Biochemist: Greasy side chains and charged groups lie close together on this site, so a binder has to cover the former without stranding the latter away from water. The target is an anti-anti-sigma factor from Carboxydocella, and the binder is a nanobody.

The target sequence is MLQVEKERLGERALIKISGALDLGTADAFKQQLVPLLLGETEVVFNFCGVKFIDSTGMGAVLDFLEELTLLGVTVTGWEIGPTLFEILQLLGMVVPAENGWVLKATDKEIPLALVCRDQ

The starting nanobody is QVQLQESGGGLVQAGGSLRLSCAASGRTFSTFAMGWFRQAPGKEREFVAAIIIIIGFTKYVDSVKGRFTISRDNSKNTVYLEMNSLKPEDTAVYYCGAKVEPGIGFSRLAYYDYWGQGTQVTVSS

Predicted starting complex, target first:
Amino acid sequence: MLQVEKERLGERALIKISGALDLGTADAFKQQLVPLLLGETEVVFNFCGVKFIDSTGMGAVLDFLEELTLLGVTVTGWEIGPTLFEILQLLGMVVPAENGWVLKATDKEIPLALVCRDQ
Amino acid sequence: QVQLQESGGGLVQAGGSLRLSCAASGRTFSTFAMGWFRQAPGKEREFVAAIIIIIGFTKYVDSVKGRFTISRDNSKNTVYLEMNSLKPEDTAVYYCGAKVEPGIGFSRLAYYDYWGQGTQVTVSS
């Protein structure tokens, strides 16, 4: 089961994602997120509640980053754990930065915070 | 440099099937993503399907969902587009595109850095 909720972080929104990201939840992920992002310009994604993610789920998240650009939303950070970090490394998308790591996708660099203990 | 070579196009009756192939070659054999686009006469080139090579994620334009399947050969830098239940509306030149470095934007023309020459698919009624 997938859950998505929004909290306020000053002028940014924190989007908390929990449950499973897979073939069965990929469409629901997008459908739940779009209404929450209306009127937002900057967001941080928190994946600490994600217990399961496969290639379909990862692909859906990456595909949704493109749609955020079309919606005028900038992703200013991902809060993740070791498992999700390793998947991003497999994709060749993790690059070192002065204060840690960034996700590099096309012309974007999104700071990665390894703050989740179980991911 | 990456070179892309499409094959498998042709003439087929409505309801029929074709399998397109796109082989990538060059100094770098690793590609991040590959996609299929098509261009009908008098129309702009439009997205059909894409795949992220390493993880196998696929995306399709709605009009081909359930009829077309994009897949990869893990031992080669080759992707396929299996087209079933073909309609006259699918008539177009089909182009293969490749993205070498990681990135997002799989359904957009500007995302892909390299293109093949295209293969004609004609579906008669």
């Amino acid at each position: 089961m997938l859950q998505v909720e929004k909290e306020r972080l000053g002028e940014r929104a924190l989007i908390k994602i929990s449950g499973a990201l897979d073939l069965g939840t990929a469409d629901a992920f997008k459908q739940q997120l779009v209404p929450l992002l209306l009127g937002e310009t900057e967001v941080v994604f928190n994946f600490c509640g994600v217990k399961f993610i496969d290639s379909t789920g990862m692909g859906a998240v990456l595909d949704f980053l493109e749609e955020l650009t079309l919606l005028g939303v900038t992703v200013t950070g991902w809060e993740i754990g070791p498992t999700l970090f390793e998947i991003l490394q497999l994709l060749g998308m993790v690059v070192p930065a002065e204060n840690g790591w960034v996700l590099k996708a096309t012309d974007k660099e999104i700071p990665l915070a390894l703050v989740c203990r179980d991911q | 440099q990456v070179q892309l070579q499409e094959s498998g196009g042709g003439l087929v009756q409505a309801g029929g099937s074709l399998r397109l192939s796109c082989a990538a070659s060059g100094r770098t054999f690793s590609t991040f993503a590959m996609g299929w686009f098509r261009q009908a006469p008098g129309k702009e080139r439009e997205f059909v399907a894409a795949i992220i090579i390493i993880i196998g994620f696929t995306k399709y334009v709605d009009s081909v969902k359930g009829r077309f399947t994009i897949s990869r050969d893990n031992s080669k830098n080759t992707v396929y587009l299996e087209m079933n239940s073909l309609k006259p509306e699918d008539t177009a030149v089909y182009y293969c595109g490749a993205k070498v470095e990681p990135g997002i934007g799989f359904s957009r023309l500007a995302y892909y850095d390299y293109w093949g020459q295209g293969t004609q698919v004609t579906v008669s009624s």

Structural biologist: All the structures and binding effects here are computed, and none is measured. Numbering runs sequentially along each chain, without an antibody scheme. Each round changes the incumbent, the best design so far.

Biochemist: Does I55T/G103D strengthen binding?

Structural biologist: No, predicted binding is far weaker. Binder Ile55, in CDR2, packs against target Ser55 and Leu91, while Gly103 in CDR3 grazes target Met93, Ala105 and Thr106. The variant has no reliable placement, and either change could be responsible.

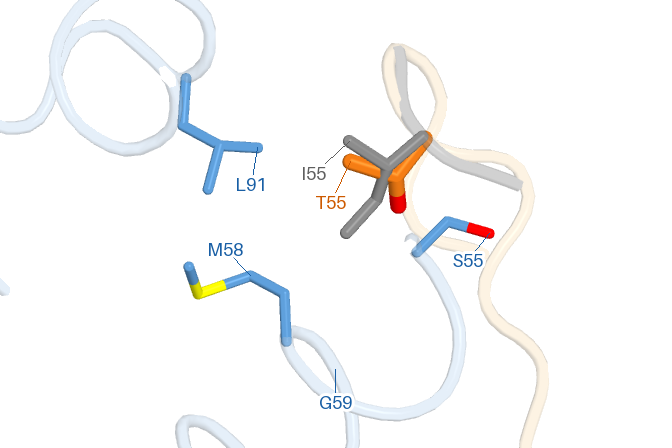
I55T overlaid on the earlier pose near target Ser55 and Leu91, with the old side chain gray, the new one orange and target residues blue. The close-ups each come from a single predicted structure, whose polar contacts are dashed; the text counts only contacts that most of the models share.

Biochemist: Does G103Q give better affinity than the incumbent?

Structural biologist: No, predicted affinity is about equal. Glutamine only brushes target Met93 and Ala105, and binder Ile104 trades a backbone hydrogen bond to target Thr106 for one to Ala105. There seems to be room here but little to gain, so the starting design stays.

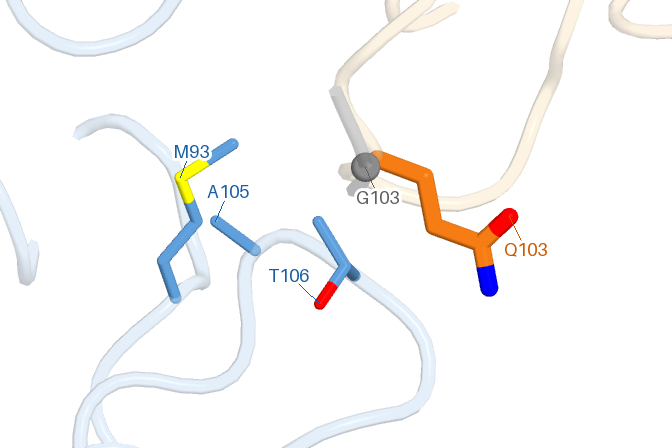
G103Q beside target Met93, Ala105 and Thr106.

Biochemist: A colleague thinks I52K/I104M binds more poorly. Is that so?

Structural biologist: Yes, it is predicted to bind far more poorly, with no dependable pose. Binder Ile52 in CDR2 skims target Leu91, and Ile104 nestles against target Leu62, Leu65 and Ala105. A charge near leucine or a reshaped hydrophobic anchor could each be costly.

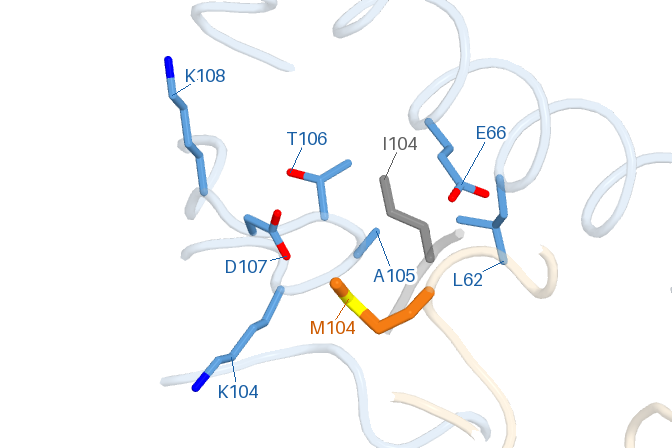
I104M near target Leu62, Glu66 and Ala105.

Biochemist: Does I55L/F57Y damage the interface?

Structural biologist: No, it likely benefits binding, and this becomes the incumbent. Binder Leu55 keeps the backbone hydrogen bond to target Ser55 and the packing on Ser55 and Leu91, while also reaching Met58. Tyr57, also in CDR2, gives up the phenylalanine's contact with target Thr56 but still covers Gly59, Ala60 and Asp63, and now hydrogen-bonds to Asp63. Either addition could explain the gain.

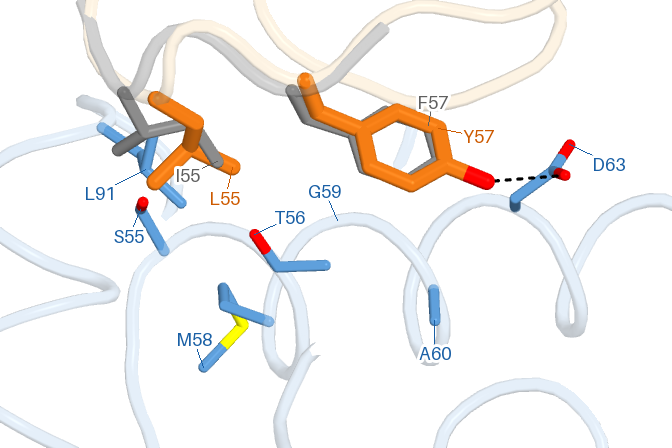
I55L/F57Y against target Ser55, Met58, Asp63 and Leu91.

Biochemist: Does P102L improve binding?

Structural biologist: No, it makes predicted binding much worse. Binder Pro102 in CDR3 rests on target Gly92, whereas leucine lies against Met93 and Ala105. Those sound like suitable partners, so perhaps what matters is the proline's restraint on the loop.

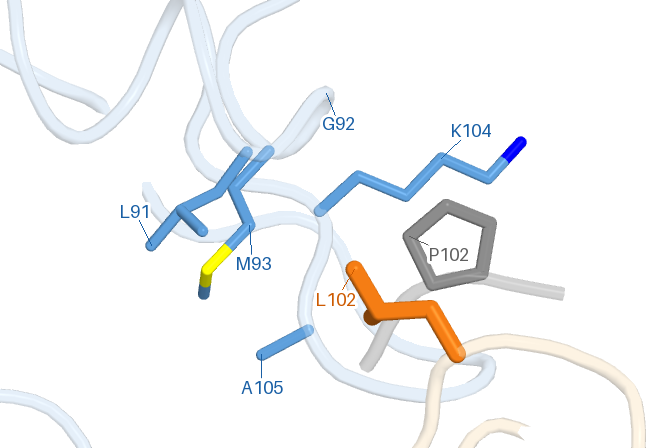
P102L near target Gly92, Met93 and Ala105.

Biochemist: What affinity change is expected for G105A?

Structural biologist: A predicted decrease. Binder Gly105 in CDR3 hardly meets target Glu66, and alanine presses against it. Extra contact need not help: the methyl may crowd the carboxylate or restrict a backbone shape that glycine allows.

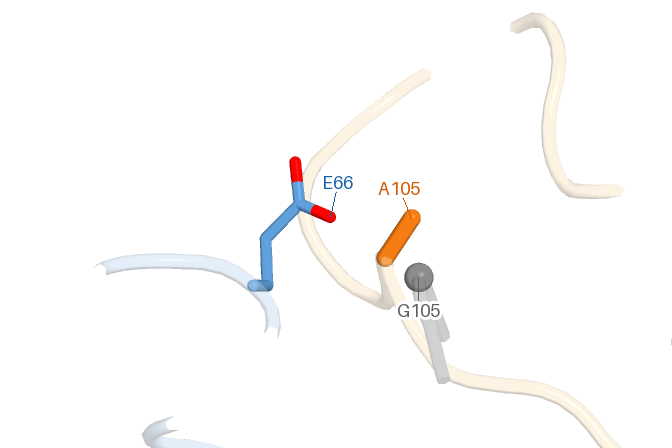
G105A beside target Glu66.

Biochemist: Does Y57L/S107H make binding stronger?

Structural biologist: No, the model has it much weaker and cannot place the binder with confidence. Leucine lacks the ring and hydroxyl that binder Tyr57 offers target Asp63, while histidine adds bulk where Ser107 in CDR3 lightly touches target Glu66. Their effects cannot be separated.

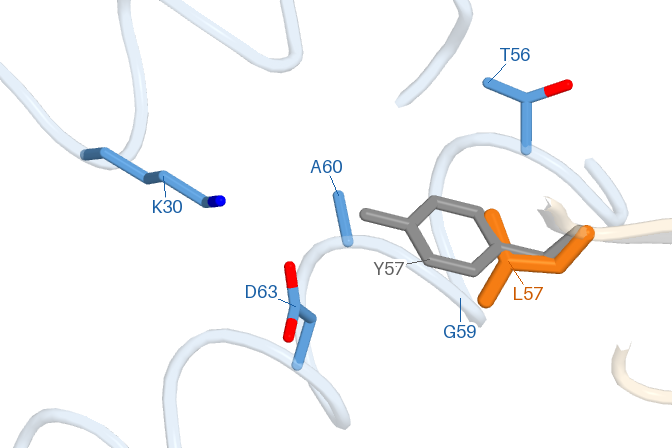
Y57L overlaid on the earlier pose near target Gly59, Ala60 and Asp63.

Biochemist: Is affinity better with Y111D?

Structural biologist: Yes, predicted affinity is better, making this the incumbent. Binder Tyr111 in CDR3 packs on target Thr106 and hydrogen-bonds to Asp107. Aspartate both packs on and hydrogen-bonds to Thr106, though it sits near the like charge of target Glu66. Elsewhere, binder Glu101 gains a salt bridge to target Lys104, binder Ile104 reaches target Met93 and Leu103, and binder Phe106 leaves target Asp63. I infer that a better seated loop outweighs the repulsion.

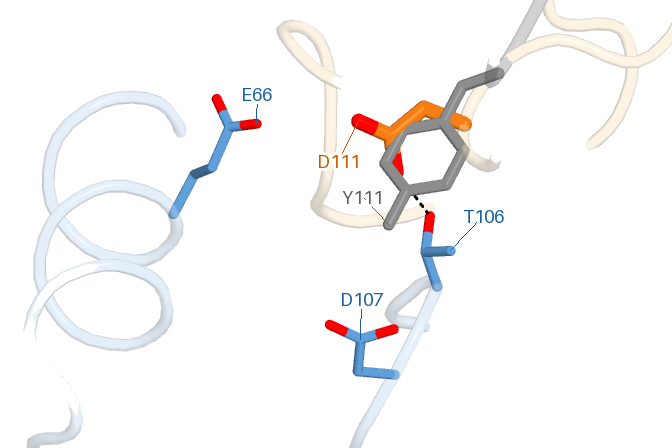
Y111D among target Glu66, Thr106 and Asp107.

Biochemist: My colleague expects D111F to bind more poorly than that. Do you agree?

Structural biologist: Yes, the prediction sides with your colleague. Phenylalanine removes the repulsion but scarcely reaches target Thr106 and cannot hydrogen-bond to it. Some packing is gained elsewhere, yet the salt bridges from binder Glu101 to target Lys104 and from binder Lys59 to target Glu66 both go.

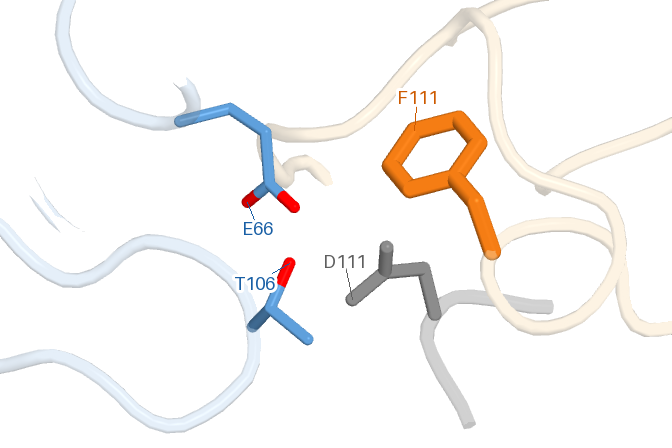
D111F near target Glu66 and Thr106.

Biochemist: Does F106L harm the interface?

Structural biologist: Yes, predicted binding suffers. Binder Phe106 in CDR3 lies against target Leu62 and Glu66, with a backbone hydrogen bond to Glu66. Leucine merely grazes Asp63 and Glu66. Binder Ile104 also loses contact with target Leu103 and a backbone bond to target Lys104, and binder Arg108 leaves target Leu70. The ring appears to brace its neighbours.

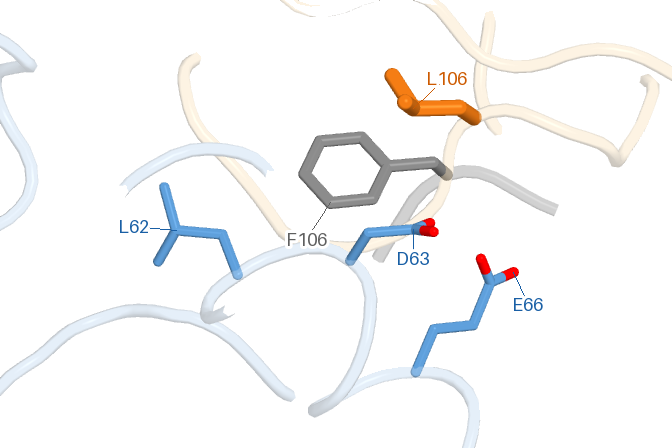
F106L beside target Leu62, Asp63 and Glu66.

Biochemist: Is D111H an improvement?

Structural biologist: No, computed binding is worse. Histidine is polar, yet it has only glancing contact with target Thr106. Binder Arg108 gains a salt bridge to target Glu66, but binder Glu101 loses its own, and binder Phe32 and Ile104 come off target Met93. With tyrosine, phenylalanine and histidine all trailing aspartate, small size or negative charge probably suits this position.

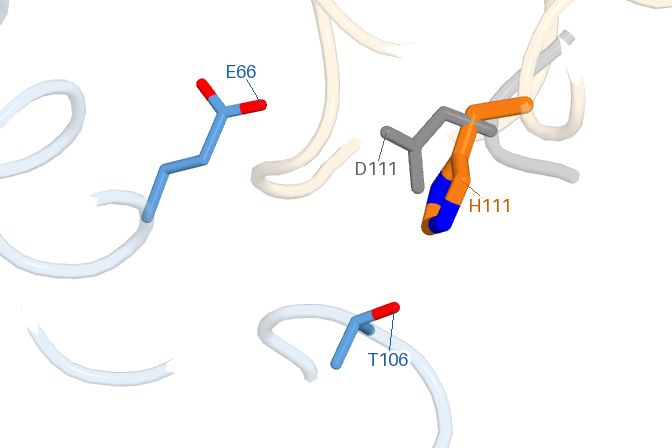
D111H near target Glu66 and Thr106.

Biochemist: What should we expect for affinity with K59E/R108N?

Structural biologist: A large predicted decrease, with no trustworthy pose. Binder Lys59 in CDR2 forms salt bridges with target Asp63 and Glu66, while Arg108 in CDR3 packs on target Leu70 and pairs with Asp107. Reversing one charge and removing the other plausibly mismatches this acidic surface, though neither change is tested alone.

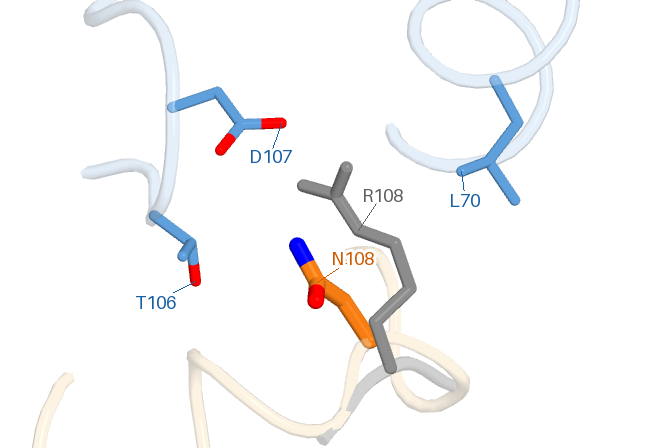
R108N overlaid on the earlier pose near target Leu70, Thr106 and Asp107.

Biochemist: Does Y57K strengthen binding?

Structural biologist: No, predicted binding weakens greatly, and the binder's position becomes uncertain. Lysine could in principle pair with target Asp63, but it lacks the flat ring that binder Tyr57 lays over target Gly59 and Ala60. A complementary charge seems insufficient here.

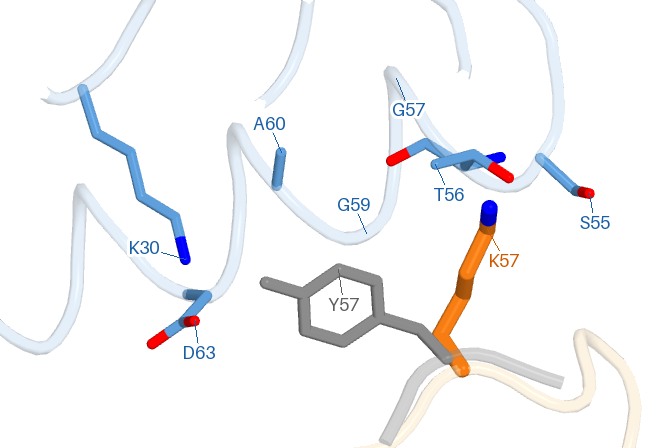
Y57K overlaid on the earlier pose near target Gly59, Ala60 and Asp63.

Biochemist: Does L55P beat the incumbent on affinity?

Structural biologist: No, modelled affinity is far poorer. Proline still touches target Ser55 but loses the leucine's packing on Met58 and Leu91, and binder Tyr57 loses its hydrogen bond to target Asp63. Proline probably falls short of the hydrophobic patch and may distort CDR2.

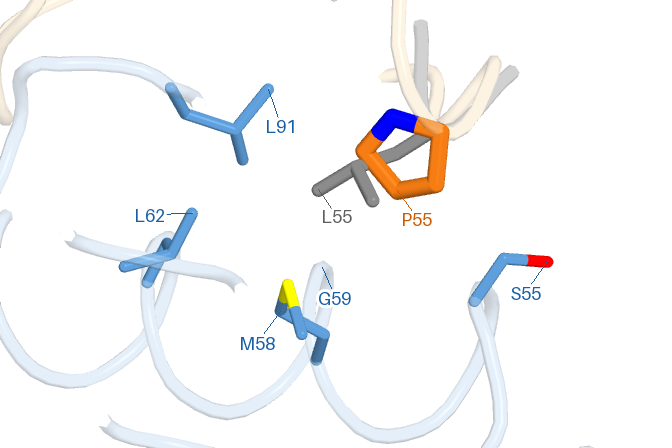
L55P near target Ser55, Met58 and Leu91.

Biochemist: Is my colleague right that I54Y/Y57N binds more poorly?

Structural biologist: Yes, far more poorly in the prediction, which yields no credible arrangement. Binder Ile54 in CDR2 only skirts target Leu91, so tyrosine may be hard to accommodate. Asparagine at binder position 57 can still hydrogen-bond but cannot cover the target helix as a ring does. Either could contribute.

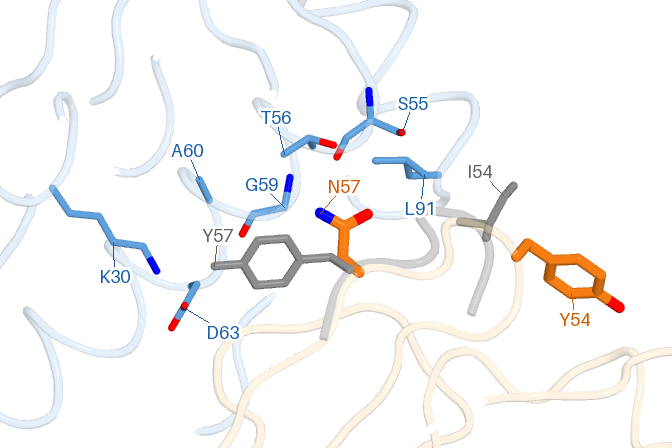
I54Y/Y57N overlaid on the earlier pose near target Gly59, Asp63 and Leu91.

Biochemist: Does Y57G damage the interface?

Structural biologist: Yes, binding likely suffers badly, and no convincing pose emerges. Glycine removes the side chain that covers target Gly59 and Ala60 and bonds to Asp63. As a lone change, it supports the inference that binder Tyr57 is an anchor.

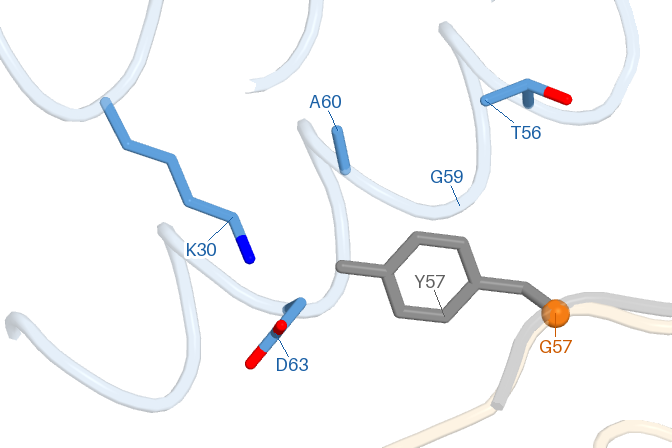
Y57G overlaid on the earlier pose near target Gly59, Ala60 and Asp63.

Biochemist: Which design comes out best overall?

Structural biologist: The one carrying I55L/F57Y/Y111D. It is predicted to bind far better than the start, and its interface is modelled with confidence.

Its sequence is QVQLQESGGGLVQAGGSLRLSCAASGRTFSTFAMGWFRQAPGKEREFVAAIIIILGYTKYVDSVKGRFTISRDNSKNTVYLEMNSLKPEDTAVYYCGAKVEPGIGFSRLADYDYWGQGTQVTVSS

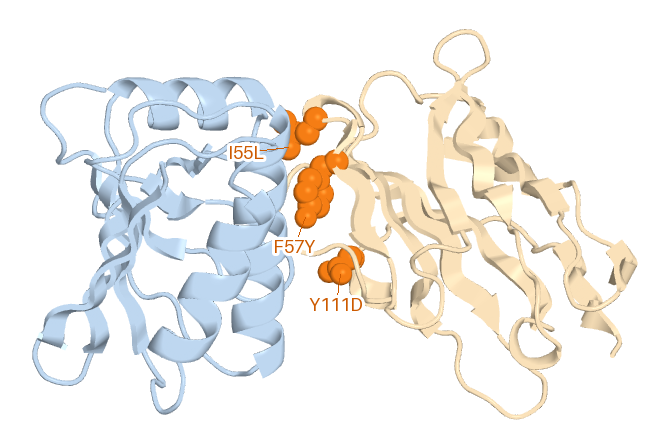
The final complex, with the target pale blue, the binder pale orange and side chains that differ from the start as orange spheres.

Biochemist: So what does this target want from a binder?

Structural biologist: In CDR2, the predictions favor leucine at 55 against target Met58 and Leu91, and an aromatic ring at 57 over target Gly59 and Ala60, with tyrosine also bonding to Asp63. In CDR3, they favor proline at 102, glycine at 105, phenylalanine at 106 against target Leu62, and aspartate at 111 beside target Thr106. The contacts also argue for keeping binder Ile104 among the target's leucines, and binder Lys59 and Arg108 facing its acids, although those are only changed in pairs.

The predictions disfavor proline at binder position 55, losing the ring at 57 or 106, leucine at 102, even a methyl at 105, and an aromatic ring at 111.